Mutations in a nanobody designed against a barrier-to-autointegration factor-like protein

Target, the barrier-to-autointegration factor-like protein of Heterocephalus glaber: MVTLGGPGGTKDMEPMSPGLRAFLSEPMGEKDVCWVDGVSRELAVNLVAKGFSKAYILLGQFLLMHKDEDEFQKWLIDCCGATECEARRSTTCLKEWCTCFL

Starting nanobody: QVQLQESGGGLVQAGGSLRLSCAASGRTDGIKAMAWFRQTPGKEREFVAAIVWSTDTTLYADSVKGRLTISRGNAKNTVSLQMNVLKPDDTAVYYCAANVDRGGALRRYWGQGTQVTVSS

A model of the two together, with the target as the first chain:
Amino acid sequence: MVTLGGPGGTKDMEPMSPGLRAFLSEPMGEKDVCWVDGVSRELAVNLVAKGFSKAYILLGQFLLMHKDEDEFQKWLIDCCGATECEARRSTTCLKEWCTCFL
Amino acid sequence: QVQLQESGGGLVQAGGSLRLSCAASGRTDGIKAMAWFRQTPGKEREFVAAIVWSTDTTLYADSVKGRLTISRGNAKNTVSLQMNVLKPDDTAVYYCAANVDRGGALRRYWGQGTQVTVSS
Repeated sequence: MVTLGGPGGTKDMEPMSPGLRAFLSEPMGEKDVCWVDGVSRELAVNLVAKGFSKAYILLGQFLLMHKDEDEFQKWLIDCCGATECEARRSTTCLKEWCTCFL
Repeated sequence: QVQLQESGGGLVQAGGSLRLSCAASGRTDGIKAMAWFRQTPGKEREFVAAIVWSTDTTLYADSVKGRLTISRGNAKNTVSLQMNVLKPDDTAVYYCAANVDRGGALRRYWGQGTQVTVSS
């Protein structure tokens, strides 16, 4: 990943966050939902309350929505109380997981 | 809507203990979780602990794990925060929150806060 532009330059990609790298570096297994990059403890409370206690369950919701990133982000914000940043990061995390492992 | 009332704050010596309590009243149907947050001046409100109503699942911030314990209170729609081995860094206004399901969306409601001050 490269830095977004400065004077006289263009940018490409940003470095992968440590949380995303950690999530992709080992099997999802039975990891709690808070392991998904972008899922804060605050958001995890709501996700657990709605039945999404494990990362694989949240992945299931993303897959049921046909990996539609905009629809999934909107659901996180509107129904689960995610911030825009949390919704974007967690959706990116699940999308990259799908790219790597599906 | 939902009103939340905290109690139990105060001044305590480092190493001491306090027990905070929070009662929810008003339109309490749909409460799915209750939580504690805290805030020091000039900083954003930070998560401390939560309990999910249906499963009694508890979640904690790493900074308080093992010292602070959230539990359901004896009265309906109440939670407690037992605070042990308190440190000056625990000094903050502690806020109770309730996450309430309204039409399939979870909304958070806040209490007015209770001051906890830990002196050395």

The site was a helical surface of the target, comprising Arg41, Glu42, Ala44, Val45, Asn46, Val48, Ala49 and Lys50, together with Asp78 and Cys79. The nanobody's framework met target Arg41 and Glu42, its CDR2 covered the nonpolar middle, and its CDR3 reached target Asn46, Lys50 and Cys79. Residues are numbered sequentially along each chain rather than by an antibody scheme, and belong to the nanobody unless labelled as the target's.

All structures and binding outcomes were computed, and nothing was tested experimentally. Each variant was made from, and compared with, the best design so far.

Variant 1. Ala105Tyr, in CDR3, was predicted to be very harmful. Alanine had grazed target Asp78 and Cys79, and with tyrosine the complex could not be modelled reliably. The ring may have been too bulky for this edge of the site.

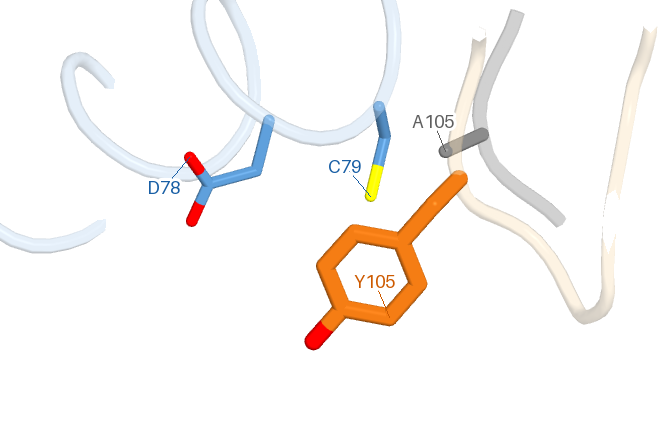
Ala105Tyr beside target Asp78 and Cys79, with the old side chain gray, the new one orange and target residues blue. Only one of the repeated predictions is pictured each time, with dashes for its possible hydrogen bonds; some don't hold up in repeat predictions, and the text doesn't count them.

Variant 2. Lys32Gln, in CDR1, made binding less likely, by the model. Glutamine rested against target Ala49, which lysine had only brushed. However, Gly104 and Leu106 lost their contacts with target Lys50, and Leu106 lost its backbone hydrogen bond with target Cys79. The local gain apparently did not offset a loosened CDR3.

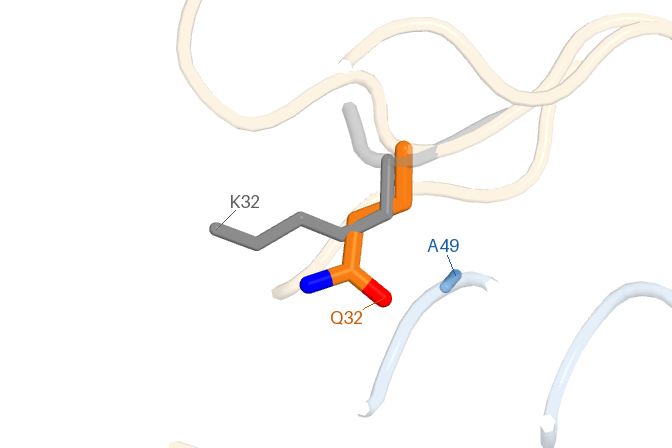
Lys32Gln with target Ala49.

Variant 3. Gly104Asn, in CDR3, was expected to hurt badly. The glycine backbone had formed a hydrogen bond to target Lys50, and the variant had no dependable binding mode. Glycine permits unusual backbone angles, so replacing it may have disturbed the loop in this sequence context.

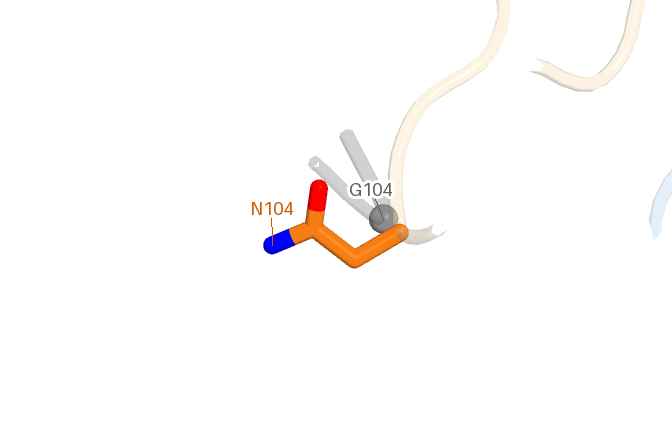
Gly104Asn, with no target residue near enough to be drawn.

Variant 4. Gly104Ser also left the nanobody far less likely to bind, by the model. Despite the smaller polar side chain, no credible complex emerged, so the fate of the bond to target Lys50 was unknown.

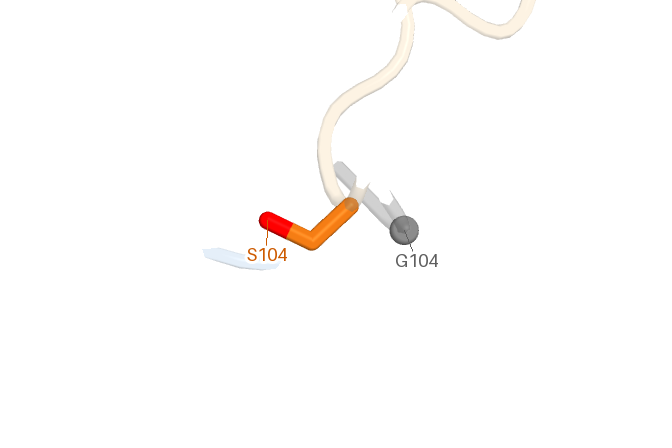
Gly104Ser, with no target residue within drawing range.

Variant 5. For Gly104Ala, the predicted harm was again large, and the placement on the target was uncertain. Even a methyl group was poorly tolerated here, which suggested that these neutral substitutions cost the loop something without offering target Lys50 much in return.

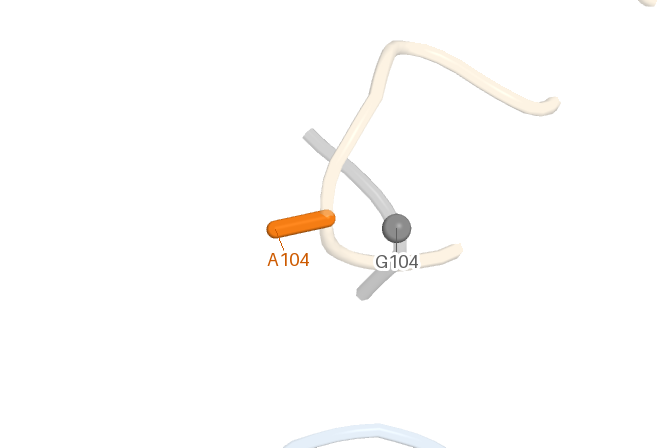
Gly104Ala, with no target residue close enough to appear.

Variant 6. Leu106Phe, in CDR3, was predicted to be helpful. Like leucine, phenylalanine lay against target Asn46 and Lys50, although the backbone hydrogen bond with target Cys79 was no longer a clear feature. The flat ring probably covered the asparagine and the hydrocarbon stem of the lysine better. This variant became the best design so far.

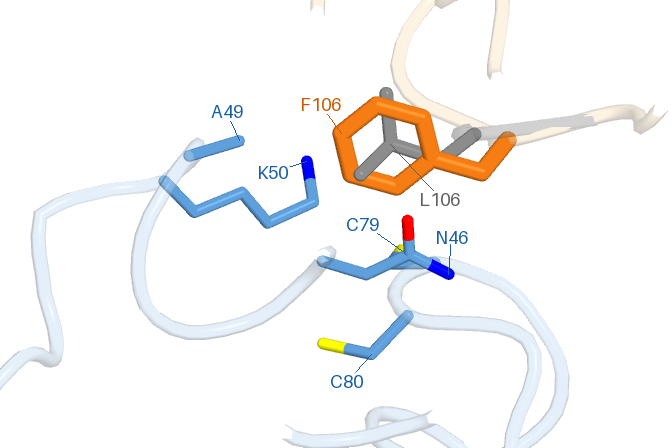
Leu106Phe among target Asn46, Ala49, Lys50, Cys79 and Cys80.

Variant 7. Asp101Arg, in CDR3, was expected to hurt considerably. Aspartate had been in marginal contact with target Lys50, and the arginine variant could not be placed with confidence. The mutation put a positive charge near that lysine and left no acidic residue at the loop's tip, a plausible source of repulsion.

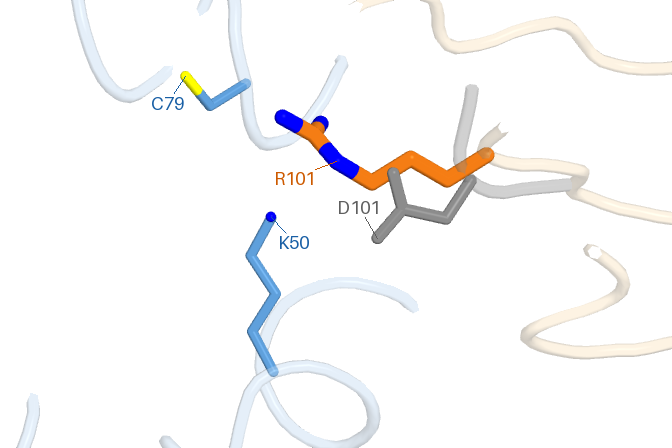
Asp101Arg laid onto the earlier design's pose, with target Lys50 and Cys79.

Variant 8. Gly104Trp, Ala105Thr, Phe106Met and Arg108Tyr together made binding much less likely, by the model. These CDR3 positions had supplied the backbone bond to target Lys50, the ring against target Asn46 and Lys50, and light contacts with target Glu42, Asp78 and Cys79. No reliable interface was obtained. Position 104 was a suspect, given the earlier substitutions, but no mutation could be singled out.

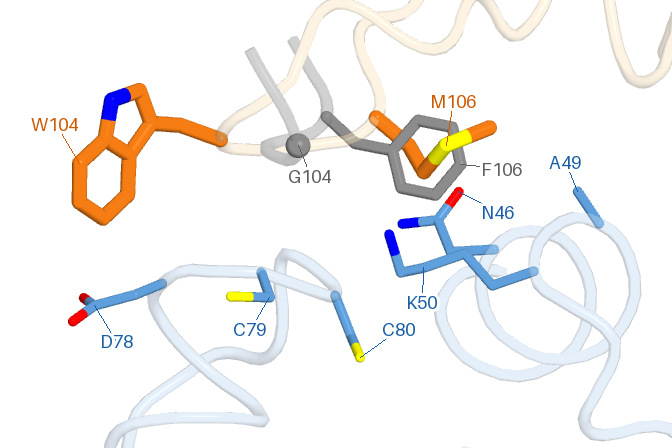
Phe106Met and Gly104Trp, with target Asn46, Ala49, Lys50, Asp78, Cys79 and Cys80.

Variant 9. Trp53Phe, in CDR2, was expected to help. Neither ring made a lasting contact with the target, so the contacts did not explain the gain. The mutation was carried forward alongside Leu106Phe.

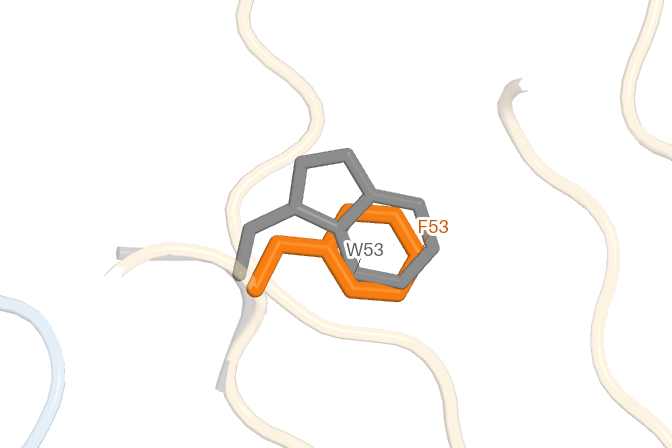
Trp53Phe, with no target residue near enough to be shown.

Variant 10. The combination of Val52Leu and Thr55Met in CDR2 with Asn99Thr and Ala105Asp in CDR3 was predicted to be strongly harmful. Val52 had sat against target Val48 and Ala49, Thr55 had skimmed target Val48, and Asn99 had hydrogen-bonded to target Asn46. The variant gave no trustworthy complex. Crowding in CDR2, loss of the hydrogen bond, or repulsion between Asp105 and target Asp78 could each have contributed.

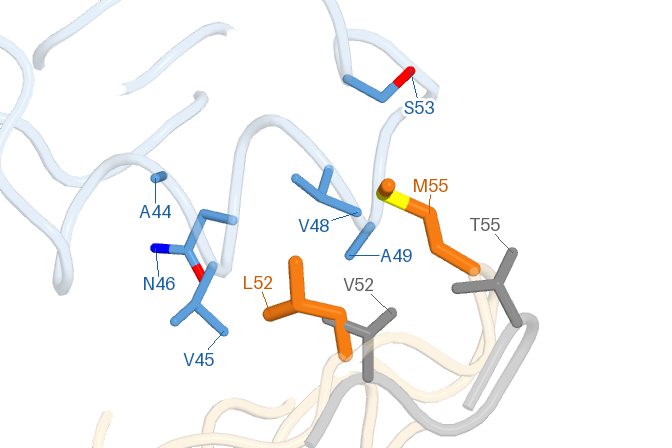
Val52Leu and Thr55Met laid onto the earlier design's pose, with target residues including Val45, Val48 and Ala49.

Variant 11. With Lys32Ala, Asp101Arg, Gly104Asp and Arg108Lys, the nanobody was more likely to bind, by the model. Arg101 hydrogen-bonded to the backbone of target Ala49, and Asp104 kept glycine's backbone bond to target Lys50. Lys108 formed a salt bridge with target Glu42, which arginine had only grazed. Ala32, like lysine, just reached target Ala49, and Phe106 had no backbone bond with target Cys79.

Asp101Arg alone had been predicted to hurt, as had every earlier replacement of Gly104. One interpretation was that moving the negative charge from 101 to 104 kept an acid near target Lys50 while letting arginine make its new bond. No mutation could be credited individually, and all four were carried forward.

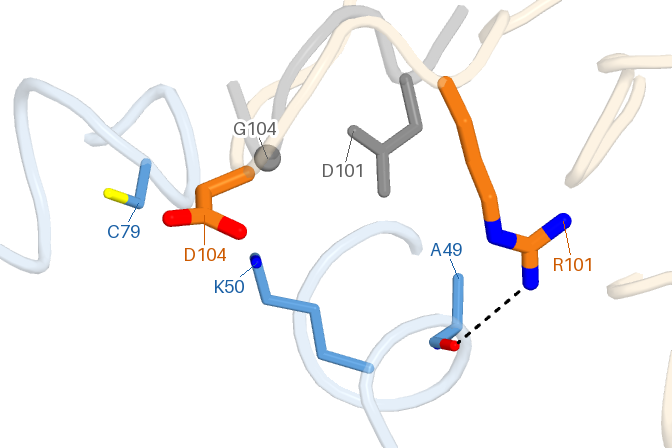
Gly104Asp and Asp101Arg near target Ala49, Lys50 and Cys79.

Variant 12. Asp29Ser, Arg101Asp, Ala105Tyr and Phe106Leu were jointly expected to hurt severely. Position 29, in CDR1, stayed clear of the target. Asp101 traded the bond to target Ala49 for a salt bridge with target Lys50, while Asp104 lost its bond to that lysine. Tyr105 only brushed target Asp78, whereas alanine had rested on target Cys79. Leu106 kept target Asn46 but left target Ala49 and Lys50 for target Cys80 and a backbone bond with target Asp78. CDR3 appeared to have shifted, and its new polar bonds did not compensate.

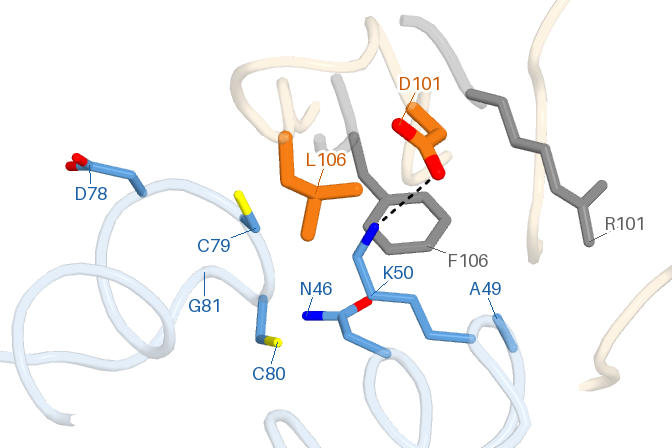
Phe106Leu and Arg101Asp, with target residues including Asn46, Ala49, Lys50, Asp78 and Cys80.

Variant 13. Leu59Glu, in CDR2, was predicted to do substantial harm. Leucine had covered target Ala44 and Val45, and with glutamate the binding mode was unresolved. Burying a carboxylate against these nonpolar residues would cost hydration and forfeit hydrophobic contact, which probably accounted for the result.

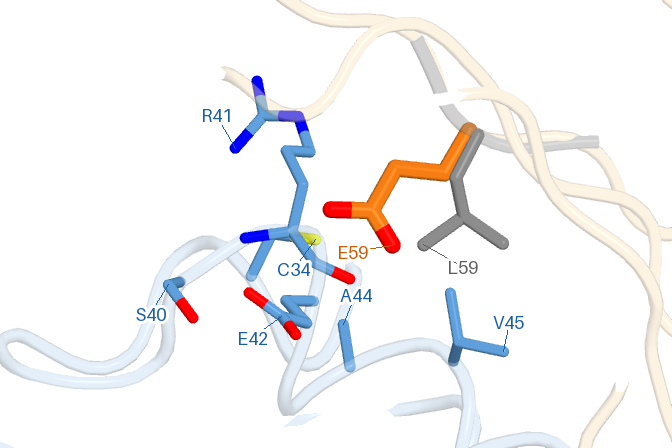
Leu59Glu laid onto the earlier design's pose, with target residues including Arg41, Glu42, Ala44 and Val45.

Variant 14. Thr57Ser, Leu59Tyr, Arg101Lys and Lys108Arg gave a design far less likely to bind, by the model. Ser57, in CDR2, lacked threonine's methyl group and lost contact with target Val48, and Lys101 did not reproduce arginine's bond to target Ala49. Tyr59 still covered target Ala44 and Val45, and Arg108 kept the salt bridge with target Glu42. Target Val45 gained contact with Val52 but lost framework Phe47. Although individually conservative in part, the mutations together seemed to have degraded the fit in both loops.

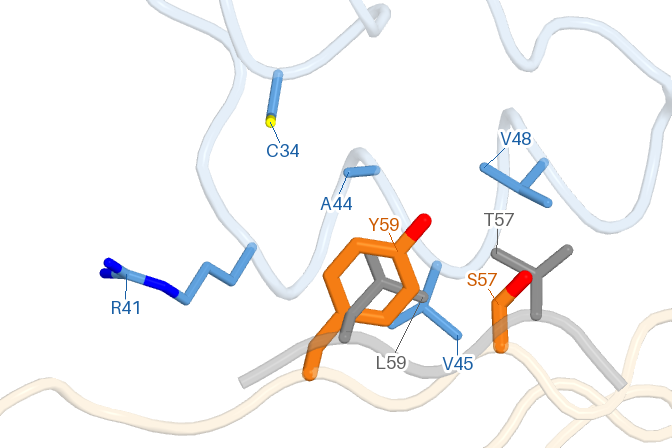
Leu59Tyr and Thr57Ser, with target residues including Arg41, Ala44, Val45 and Val48.

Variant 15. For Leu59Ile, Asp104Asn, Ala105Pro and Lys108Trp, the expected harm was large. Ile59 retained target Ala44 and Val45 and also reached target Arg41, but Ala50 lost target Val45. Asn104 no longer bonded to target Lys50, and Pro105 gave up close contact with target Cys79 for glancing ones with target Ile77, Asp78 and Gly81. Trp108 lay on target Val45 instead of pairing with target Glu42. The added nonpolar contacts apparently could not replace the lost polar ones, though the mutations were not separated.

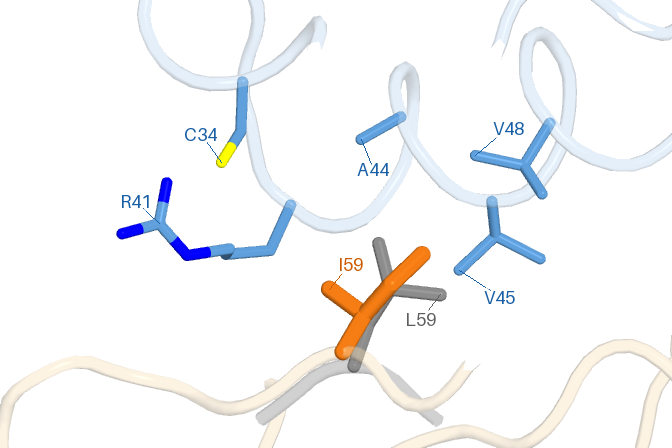
Leu59Ile, with target residues including Arg41, Ala44, Val45 and Val48.

Variant 16. Phe106Asp was predicted to be highly harmful. The ring had spanned target Asn46, Ala49 and Lys50, whereas aspartate scarcely reached the lysine, and Asp104 lost its bond to it as well. Despite the nearby positive charge, this position appeared to need a broad nonpolar surface, perhaps also to steady the loop.

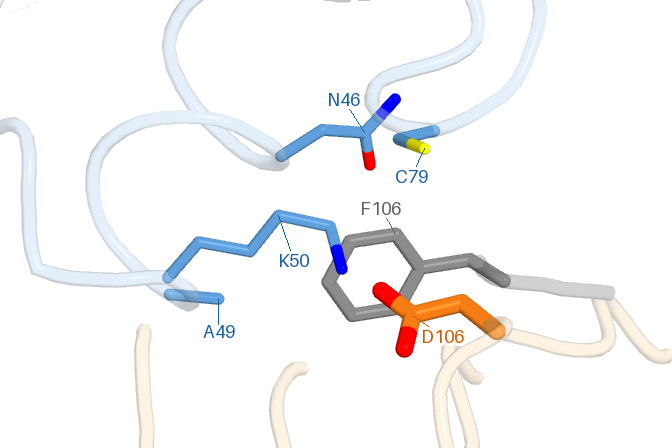
Phe106Asp with target Asn46, Ala49, Lys50 and Cys79.

Variant 17. Ala105Ser was predicted to be harmless, with no clear benefit. Serine kept the contact with target Cys79 and added a hydrogen bond to the backbone of target Asp78. Its small size probably suited the space, while the new bond may only have replaced one with water. Ala105 was retained.

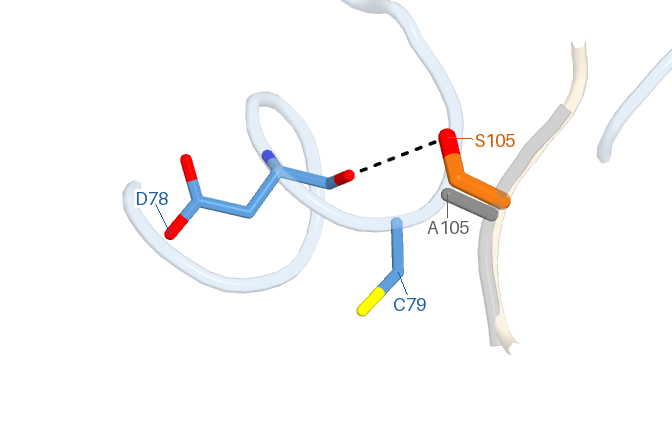
Ala105Ser beside target Asp78 and Cys79.

The best design overall was variant 11, which carried Lys32Ala, Trp53Phe, Asp101Arg, Gly104Asp, Leu106Phe and Arg108Lys. By the model, it was much more likely to bind than the starting nanobody, and its interface was predicted with confidence.

Final nanobody: QVQLQESGGGLVQAGGSLRLSCAASGRTDGIAAMAWFRQTPGKEREFVAAIVFSTDTTLYADSVKGRLTISRGNAKNTVSLQMNVLKPDDTAVYYCAANVRRGDAFRKYWGQGTQVTVSS

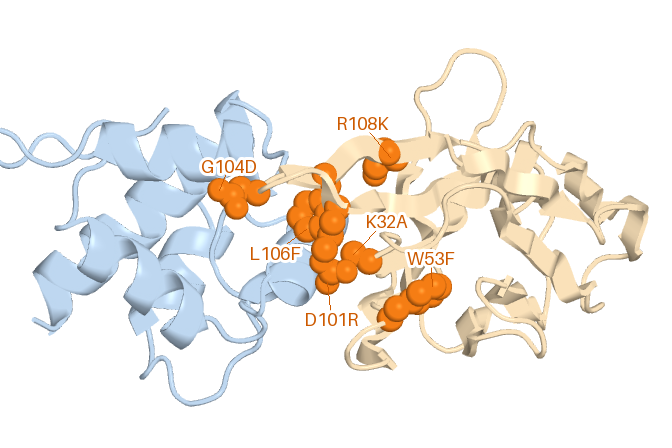
The whole final complex, with the target pale blue, the nanobody pale orange and side chains that differ from the start as orange spheres.

For this target, the predictions favored a nonpolar center bordered by polar contacts. Ala50, Val52, Thr57 and Leu59 covered target Ala44, Val45, Val48 and Ala49. In the framework, Phe37 and Phe47 lay against target Glu42, with Phe47 also meeting target Arg41 and Val45, while the Tyr60 backbone and the Asp62 carboxylate engaged target Arg41. These framework residues and Ala50 were never varied, so their importance was inferred from contacts alone.

In CDR3, the predictions favored an aromatic ring at 106 over target Asn46, Ala49 and Lys50, and a small residue, alanine or serine, at 105 beside target Cys79. The best design also used the Asn99 amide to bond with target Asn46 and a positive charge at 108 to pair with target Glu42. Arg101 and Asp104, bonded to target Ala49 and Lys50 respectively, were favored only as part of a combined change. Phenylalanine was preferred to tryptophan at 53 for reasons that remained unclear.

The predictions argued against an acid at 59 or 106, tyrosine at 105, glutamine at 32, neutral replacements for Gly104, and Arg101 introduced alone. They also gave no reward for a new contact when it came with the loss of the CDR3 backbone bond to target Lys50.